# Mutating a minibinder against a Perkinsus esterase

The starting design is a 92-residue minibinder that lays its second and third helices against mitochondrial mycophenolic acid acyl-glucuronide esterase from Perkinsus. All structures and binding effects described here are computed, and none has been measured.

Target (possibly one domain of the protein): MSCGLYIPGLCSNCGGRKAMMLRGLLARHNLPCKLYNYPNWDCSEELRYSSMYAAARDALLDVASSERPAVVLAASMGCHFALRLALGYPNLIGAIVSVGGTFNPGENWLKEDSSDWVYVGSPYADNDESYKLPKMFLSDLQANYITNLKDIHLPVEVVHGTKDESIGVEIAKTLAELLPMGTLHLVEGGDHRLSTEGDLRLIESLLEKHLLC

Starting design: SPIDVEDYLERVREAGEERNYEKLQEVLFELFEEVIEPVQQGLLDDDLFEELYRIMMRFLDYVENGGDEGDDEEFEEIMEEIEEFLEEVEEQ

Predicted starting complex, target first:
Amino acid sequence: MSCGLYIPGLCSNCGGRKAMMLRGLLARHNLPCKLYNYPNWDCSEELRYSSMYAAARDALLDVASSERPAVVLAASMGCHFALRLALGYPNLIGAIVSVGGTFNPGENWLKEDSSDWVYVGSPYADNDESYKLPKMFLSDLQANYITNLKDIHLPVEVVHGTKDESIGVEIAKTLAELLPMGTLHLVEGGDHRLSTEGDLRLIESLLEKHLLC
Amino acid sequence: SPIDVEDYLERVREAGEERNYEKLQEVLFELFEEVIEPVQQGLLDDDLFEELYRIMMRFLDYVENGGDEGDDEEFEEIMEEIEEFLEEVEEQ
Repeated sequence: MSCGLYIPGLCSNCGGRKAMMLRGLLARHNLPCKLYNYPNWDCSEELRYSSMYAAARDALLDVASSERPAVVLAASMGCHFALRLALGYPNLIGAIVSVGGTFNPGENWLKEDSSDWVYVGSPYADNDESYKLPKMFLSDLQANYITNLKDIHLPVEVVHGTKDESIGVEIAKTLAELLPMGTLHLVEGGDHRLSTEGDLRLIESLLEKHLLC
Repeated sequence: SPIDVEDYLERVREAGEERNYEKLQEVLFELFEEVIEPVQQGLLDDDLFEELYRIMMRFLDYVENGGDEGDDEEFEEIMEEIEEFLEEVEEQ
């Protein structure tokens, strides 16, 4: 038997359509599902990398067990945390579905020596505005870069839009190639969010496949 | 009724009149979480769960597409569906 876990991306809550789709899917199967928000998800200037990792870890520990491993839906930077959890708690995760995901972000974030901030473009805005994060966030993230993807021995469905302007499709191809059980699903014309009805049906089908195994 | 319908109606109407989409989203998510167990226990019909899910996805789609920049009819239909849902829950 499985459970579900949603791992949000940067500056995002668990109240969107992908999270709701996961919650509905798990409810139909009468299976537990964990949705959560990061501390300070609504204020990028207060986000801490360690708090985000701890929140994801605590959510996994709350809902999953070795007899009921999680099928994880991970959005954007949520994929980095999902992969870290797969390495730290391999018996608690049965599969990962990564949507617009990345595994080691931050190389293209804008740093300026005179600022306490790094700048990240907003994948959820309709303009070119950027998030700003504390510089400590980037340094903590880089200190926790994943160097051992080949040690992840569970299925990872890598779903990525070919028109994703936040996380290039090359990242998805590399991730799927490096993972022993990685499978690439390119959505022609899909964006970073992958929230059309067709996108959601694809993602749901991948999640359901792993709930039933 | 396992759901406090009058409380939800009041909160939904207030959020809708203000066009406060964040507030309405929070209320609807809370409602969604509250109906799961009664439906699983047979205290509410299974089709109510699917109806609420559909309404929520319609609302979230509306918000994602920029909200009401002149599409008052779509939002009013969504609000009507929410209120009809709550009335149906009250009848059980």

The site centres on a target helix that includes Arg17 through Arg28. Binder Phe29, Phe32, Tyr53, Met56, Met57 and Leu60 surround target Met20, while binder carboxylates pair with target Arg17, Arg23 and Arg28.

Each design is built from, and compared with, the best one so far, called the template. Mutations are always in the binder, as is any residue not marked as the target's.

## F49L/E50Q

This pair in helix 3 is predicted to impair binding severely. Phe49 rests against target Ala27 and Arg28, whereas the smaller leucine only grazes the alanine. Glu50 forms a salt bridge with target Arg28, but neutral glutamine finds no lasting partner. Either loss could be responsible, and the starting design remains the template.

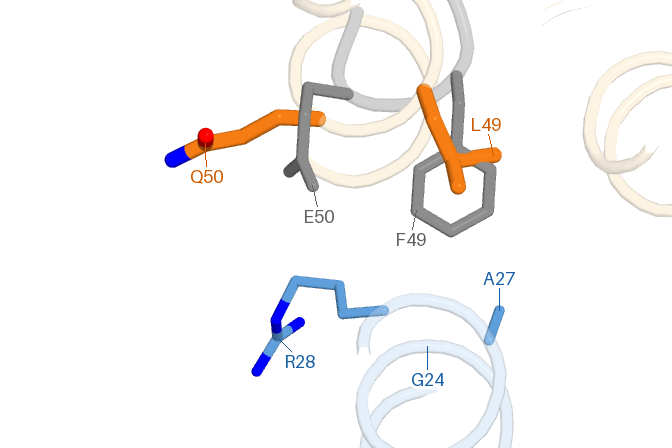
F49L/E50Q near target Gly24, Ala27 and Arg28, with old side chains in gray, new ones in orange and target residues in blue. Here and below, any dashes link polar atoms that lie close in one sampled model; the description keeps to bonds found in a majority of the models.

## F32V/E64Q

F32V/E64Q is expected to hurt a great deal. Phe32 in helix 2 covers target Met20 and Arg23, and Glu64 in helix 3 pairs with target Arg17. Valine has much less reach than phenylalanine, and glutamine lacks the charge. The variant cannot be placed reliably on the target, so this explanation rests on the old contacts alone.

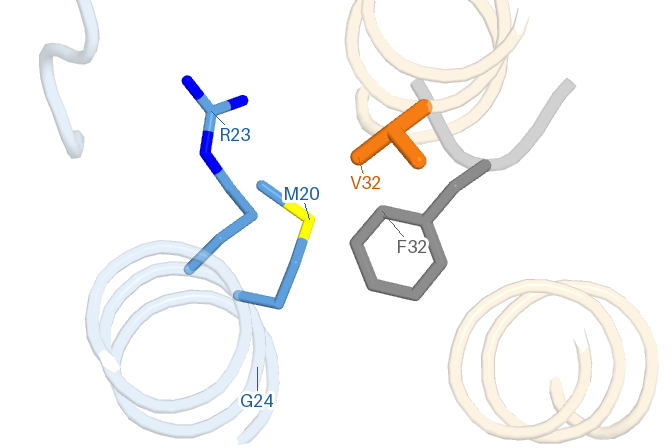
F32V beside target Met20, Arg23 and Gly24.

## I36D/M56Y

A large loss of binding is predicted here. In the template, Ile36 in helix 2 touches target Ala27, and Met56 in helix 3 touches target Met20. No dependable binding mode emerges for the variant. Aspartate may be costly to bury against a methyl group, and a rigid tyrosine may not fit where methionine does.

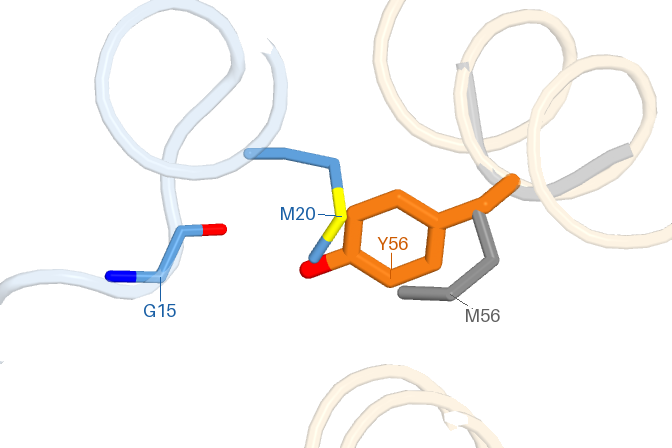
M56Y laid onto the template's pose, with target Gly15 and Met20.

## D61Q/E64S

Together, these helix 3 mutations are expected to hurt badly. Asp61 and Glu64 both lie against target Arg17 and form salt bridges with it. Neither neutral replacement keeps a stable contact, and the binder shifts on the target. That suggests the acidic pair helps position this end of the helix.

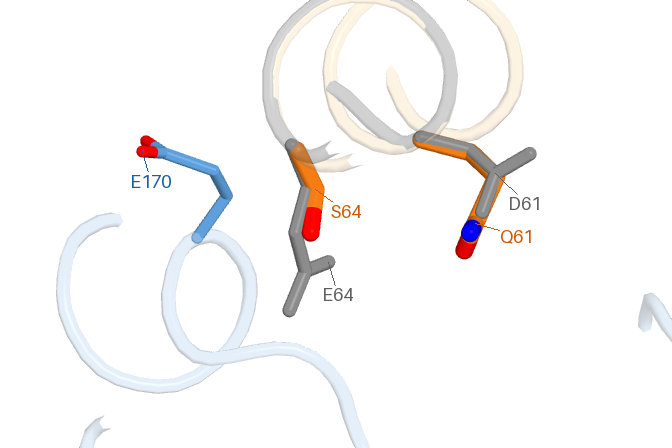
D61Q/E64S with target Glu170, the old binder laid onto the new pose.

## F32Y/M57E

Predicted binding falls sharply with F32Y/M57E. Tyrosine adds a hydroxyl to the ring that meets target Met20 and Arg23, while glutamate replaces a helix 3 methionine lying against target Arg17 and Met20. An acid near arginine can look attractive, but burying it beside methionine probably costs favorable contact with water. The variant's placement is too uncertain to confirm this.

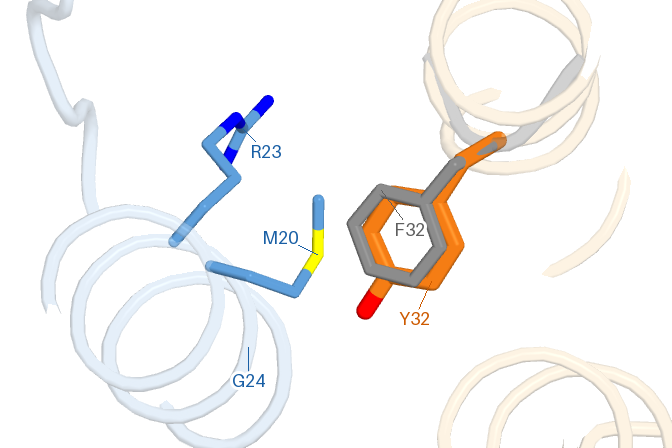
F32Y superimposed on the template's pose, near target Met20, Arg23 and Gly24.

## Q40H

Q40H is predicted to improve binding. Gln40, in helix 2, touches and hydrogen-bonds to Asn30 in a target loop. Histidine keeps those interactions and adds a hydrogen bond to the backbone of target Ala27, plausibly because its ring holds its nitrogens where they can serve both partners. Elsewhere, Gln25 settles against target Gly15. This design becomes the template.

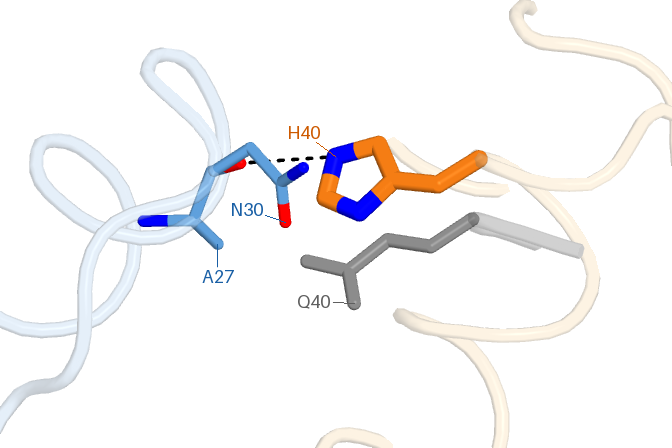
Q40H with target Ala27 and Asn30.

## F49W/M56L

This combination is expected to hurt substantially. Trp49 meets target Gly24, Ala27 and Arg28, just as Phe49 does in the current template, and Leu56 still touches target Met20. Gln25 loses its packing against target Gly15, but the contacts hardly explain so large a drop.

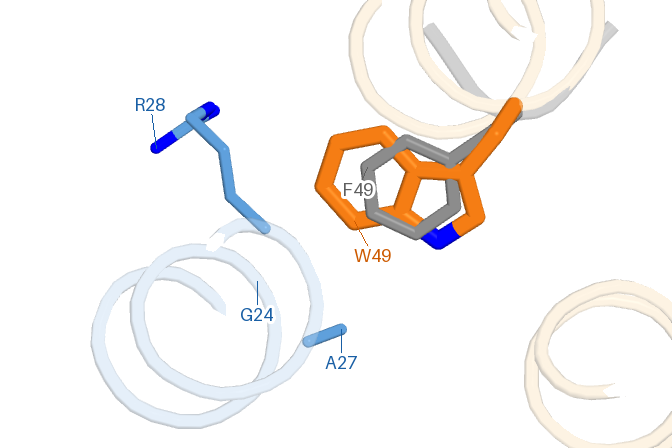
F49W against target Gly24, Ala27 and Arg28.

## E33Y/L60R

The prediction for E33Y/L60R is much weaker binding. Glu33 in helix 2 forms a salt bridge with target Arg23, and Leu60 in helix 3 sits against target Arg17 and Met20. The variant has no well-defined position. Removing an acid and adding a positive charge probably both work against this arginine-rich surface.

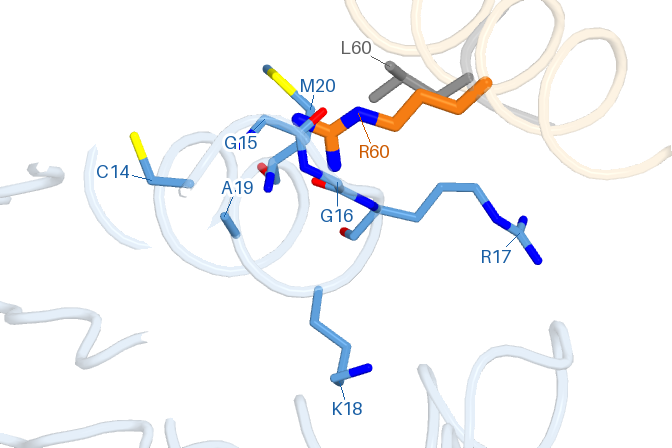
L60R laid onto the template's pose, alongside target residues Cys14 through Met20.

## M57F/L60A

These mutations are predicted to impair binding greatly. Met57 and Leu60 both contact target Arg17 and Met20, and the model cannot settle on a complex once they are replaced. A bulkier ring at one position apparently does not make up for a shorter side chain at the other, though either mutation alone might cause the loss.

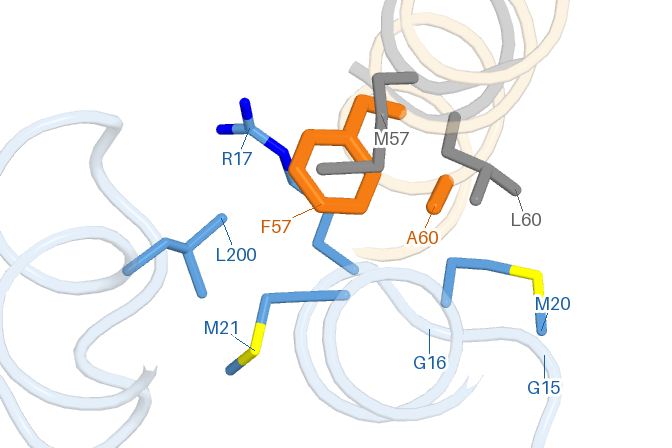
M57F/L60A with nearby target residues, including Arg17, Met20, Met21 and Leu200.

## E50K/D61E

E50K/D61E is expected to hurt considerably. Lys50 gives up the salt bridge to target Arg28 and makes no persistent contact, possibly because the like charges repel. Glu61 still lies against target Arg17 but lacks the salt bridge that aspartate makes. Charge pairing thus suffers at both ends of the site.

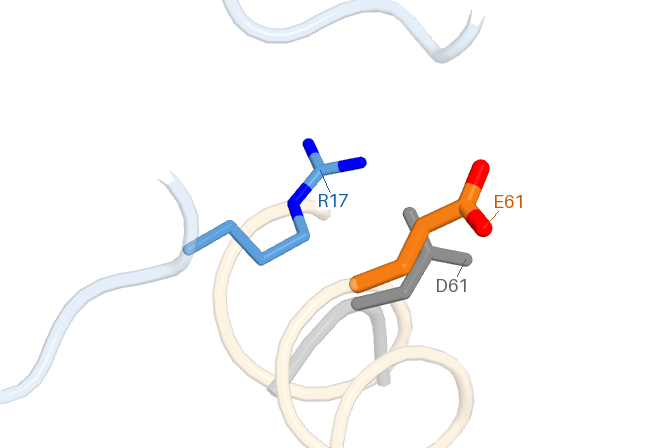
D61E next to target Arg17.

## D46R/F49M

This helix 3 pair is expected to help. Asp46 has no regular partner, whereas the longer arginine hydrogen-bonds to the backbone of target Arg28. Met49 stays against target Ala27 and Arg28 but leaves target Gly24. Meanwhile, Phe32 gains contact with target Ala27, and His40 loses its hydrogen bond to target Asn30.

The new backbone bond and methionine's flexibility may both contribute, but neither mutation is tested alone. Both join Q40H in the template.

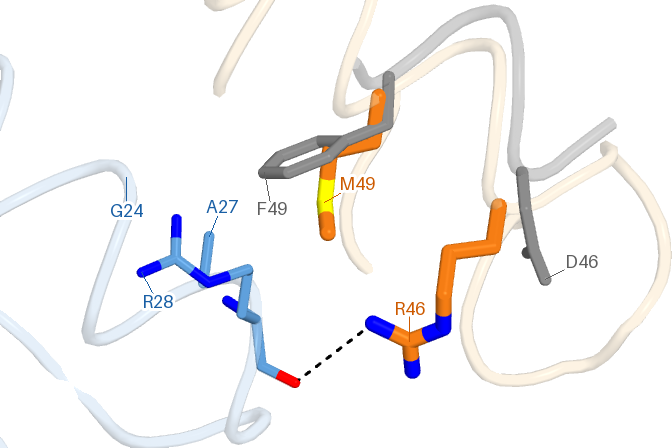
D46R/F49M near target Gly24, Ala27 and Arg28.

## F32Q/M57Y

Binding is predicted to be far poorer with F32Q/M57Y. In the template, Phe32 now spans target Met20, Arg23, Gly24 and Ala27, a broad patch that polar glutamine is unlikely to cover as well. Tyrosine may also crowd the space Met57 occupies by target Arg17 and Met20. There is no trustworthy complex from which to read new contacts.

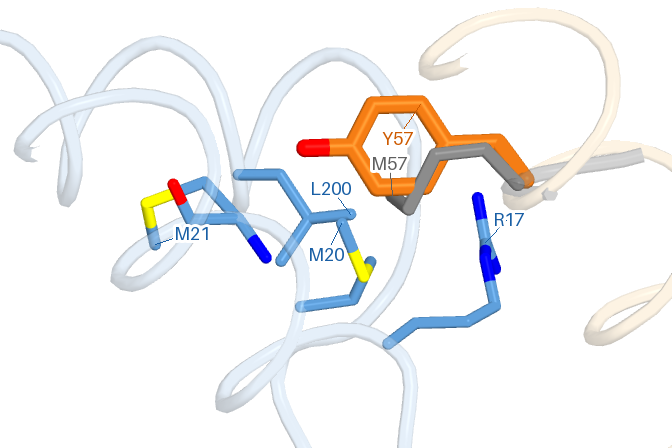
M57Y overlaid on the template's pose, with target Arg17, Met20, Met21 and Leu200.

## F29I

F29I leaves predicted binding essentially unchanged. Phe29 in helix 2 touches target Gly15 and Met20, while isoleucine makes no consistent contact. The ring therefore seems dispensable, perhaps because other side chains already enclose that methionine. The template keeps Phe29.

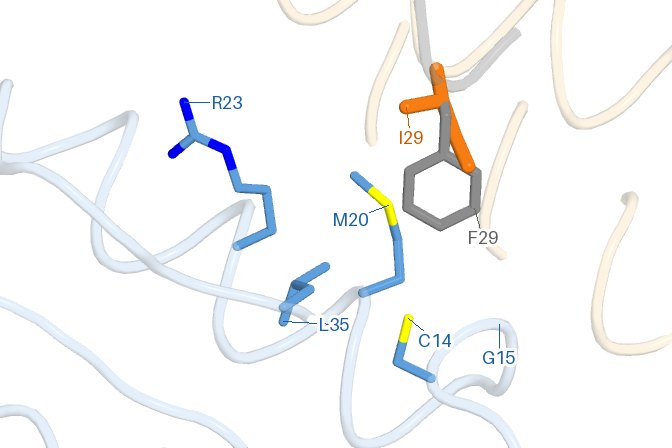
F29I with target Cys14, Gly15, Met20, Arg23 and Leu35.

## F32M/E50N

This design is expected to bind much less well. It removes the Phe32 ring from the middle of the target helix and shortens and neutralizes Glu50, which in this template rests against target Arg28. The resulting arrangement is uncertain. Hydrophobicity alone may be insufficient at position 32, although E50N could also account for the loss.

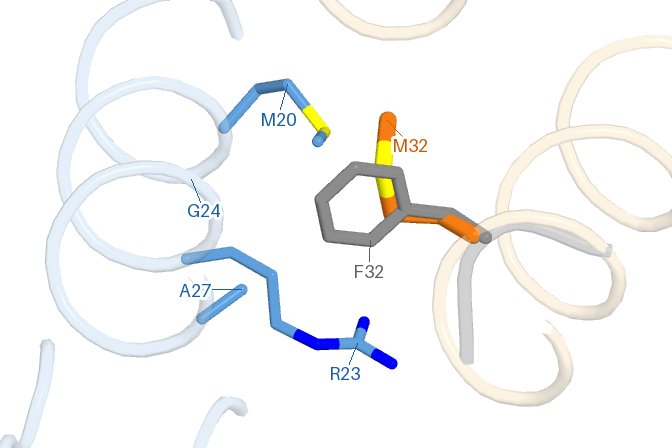
F32M laid onto the template's pose, facing target Met20, Arg23, Gly24 and Ala27.

## D61E

On its own, D61E is expected to make little difference. Glutamate keeps the negative charge and the packing against target Arg17, though the salt bridge disappears. This points to E50K as the likelier problem in E50K/D61E, with the caveat that the template has since changed. Asp61 stays.

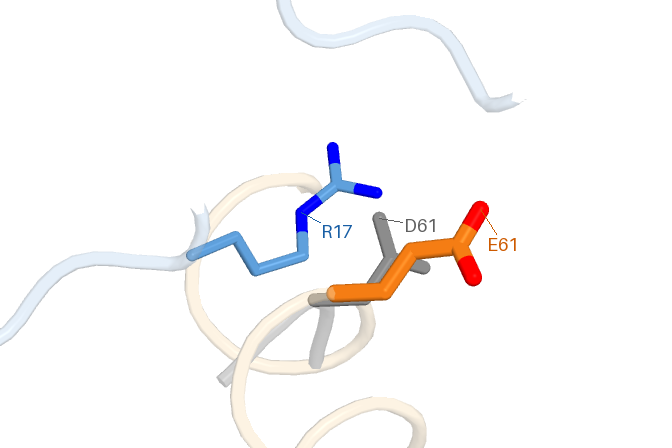
D61E beside target Arg17.

## I36V

Predicted binding holds about level with I36V. Valine is one carbon smaller but still reaches target Ala27, so either branched, nonpolar residue appears adequate. His40 regains its hydrogen bond to target Asn30 while Phe32 loses touch with target Gly24, changes that may offset each other. The mutation is not carried forward.

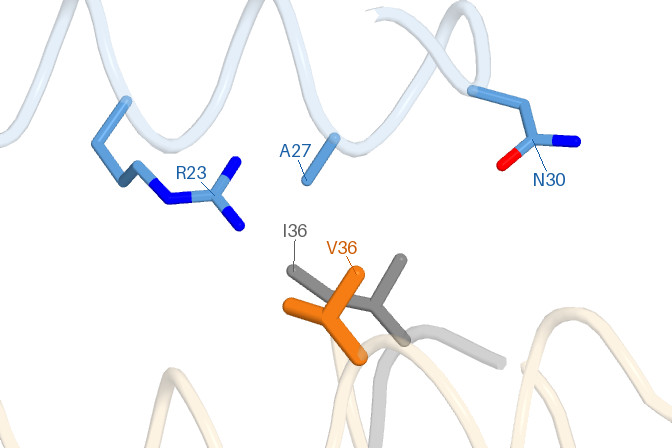
I36V near target Arg23, Ala27 and Asn30.

## M49F/Y53N

M49F/Y53N is predicted to impair binding heavily. Met49 contacts target Ala27 and Arg28, and Tyr53 in helix 3 lies across target Met20, Met21 and Gly24. The variant finds no convincing orientation. Since earlier templates accommodate Phe49, trading the broad tyrosine for a small polar residue is the stronger suspect, though those templates lack Arg46.

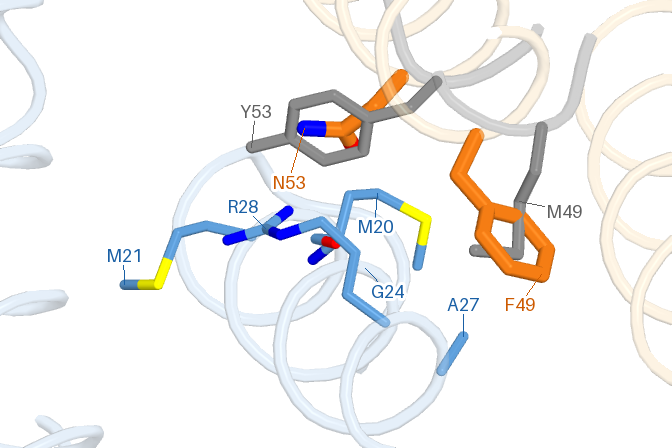
M49F/Y53N with target Met20, Met21, Gly24, Ala27 and Arg28.

## H40F/R46L

These mutations are expected to hurt severely. His40 and Arg46 hydrogen-bond to the backbone of target Ala27 and Arg28, respectively, and His40 also touches target Asn30. Phenylalanine and leucine side chains cannot make such bonds, which may be why the variant has no reliable placement.

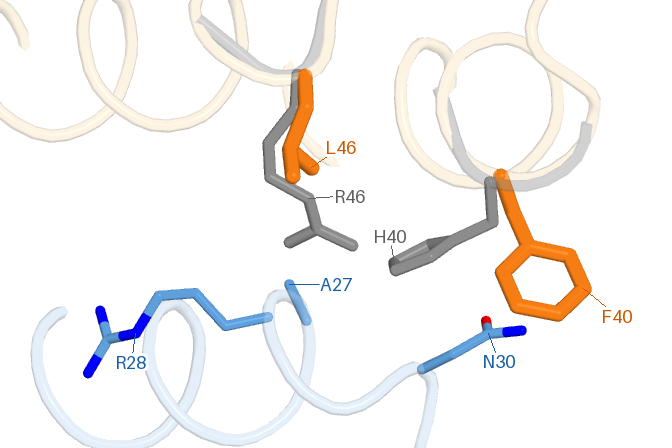
H40F/R46L superimposed on the template's pose, with target Ala27, Arg28 and Asn30.

## The resulting design and what the target wants

The best design carries Q40H/D46R/F49M. It is predicted to bind far better than the start, and its interface is modelled with confidence.

Final design: SPIDVEDYLERVREAGEERNYEKLQEVLFELFEEVIEPVHQGLLDRDLMEELYRIMMRFLDYVENGGDEGDDEEFEEIMEEIEEFLEEVEEQ

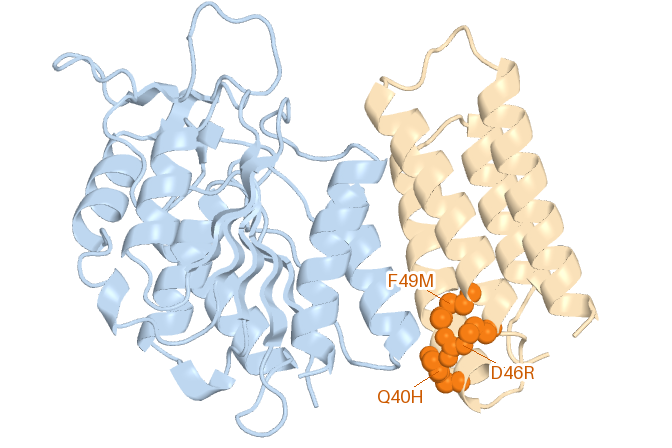
The whole final complex, with the target in pale blue, the binder in pale orange and the Q40H/D46R/F49M side chains as orange spheres.

The predictions favor a closely fitted hydrophobic centre around target Met20: aromatic Phe32 and Tyr53, flexible Met56 and Met57, and Leu60. Every design that alters this group fares much worse, although each carries paired mutations, so individual requirements remain inferences. Position 29 tolerates isoleucine, and position 36 accepts isoleucine or valine against target Ala27.

Around that centre, they favor acids facing the target's arginines: Glu33 for target Arg23, Glu50 for target Arg28, and Glu64 with either aspartate or glutamate at 61 for target Arg17. Where the target helix ends, they favor hydrogen-bond donors that reach its backbone, namely His40 and Arg46, the latter accompanied by Met49.

The changes to avoid, on these predictions, are putting charge or very different shapes into the hydrophobic centre, neutralizing or reversing the acids that face the arginines, and making the backbone-binding side chains nonpolar.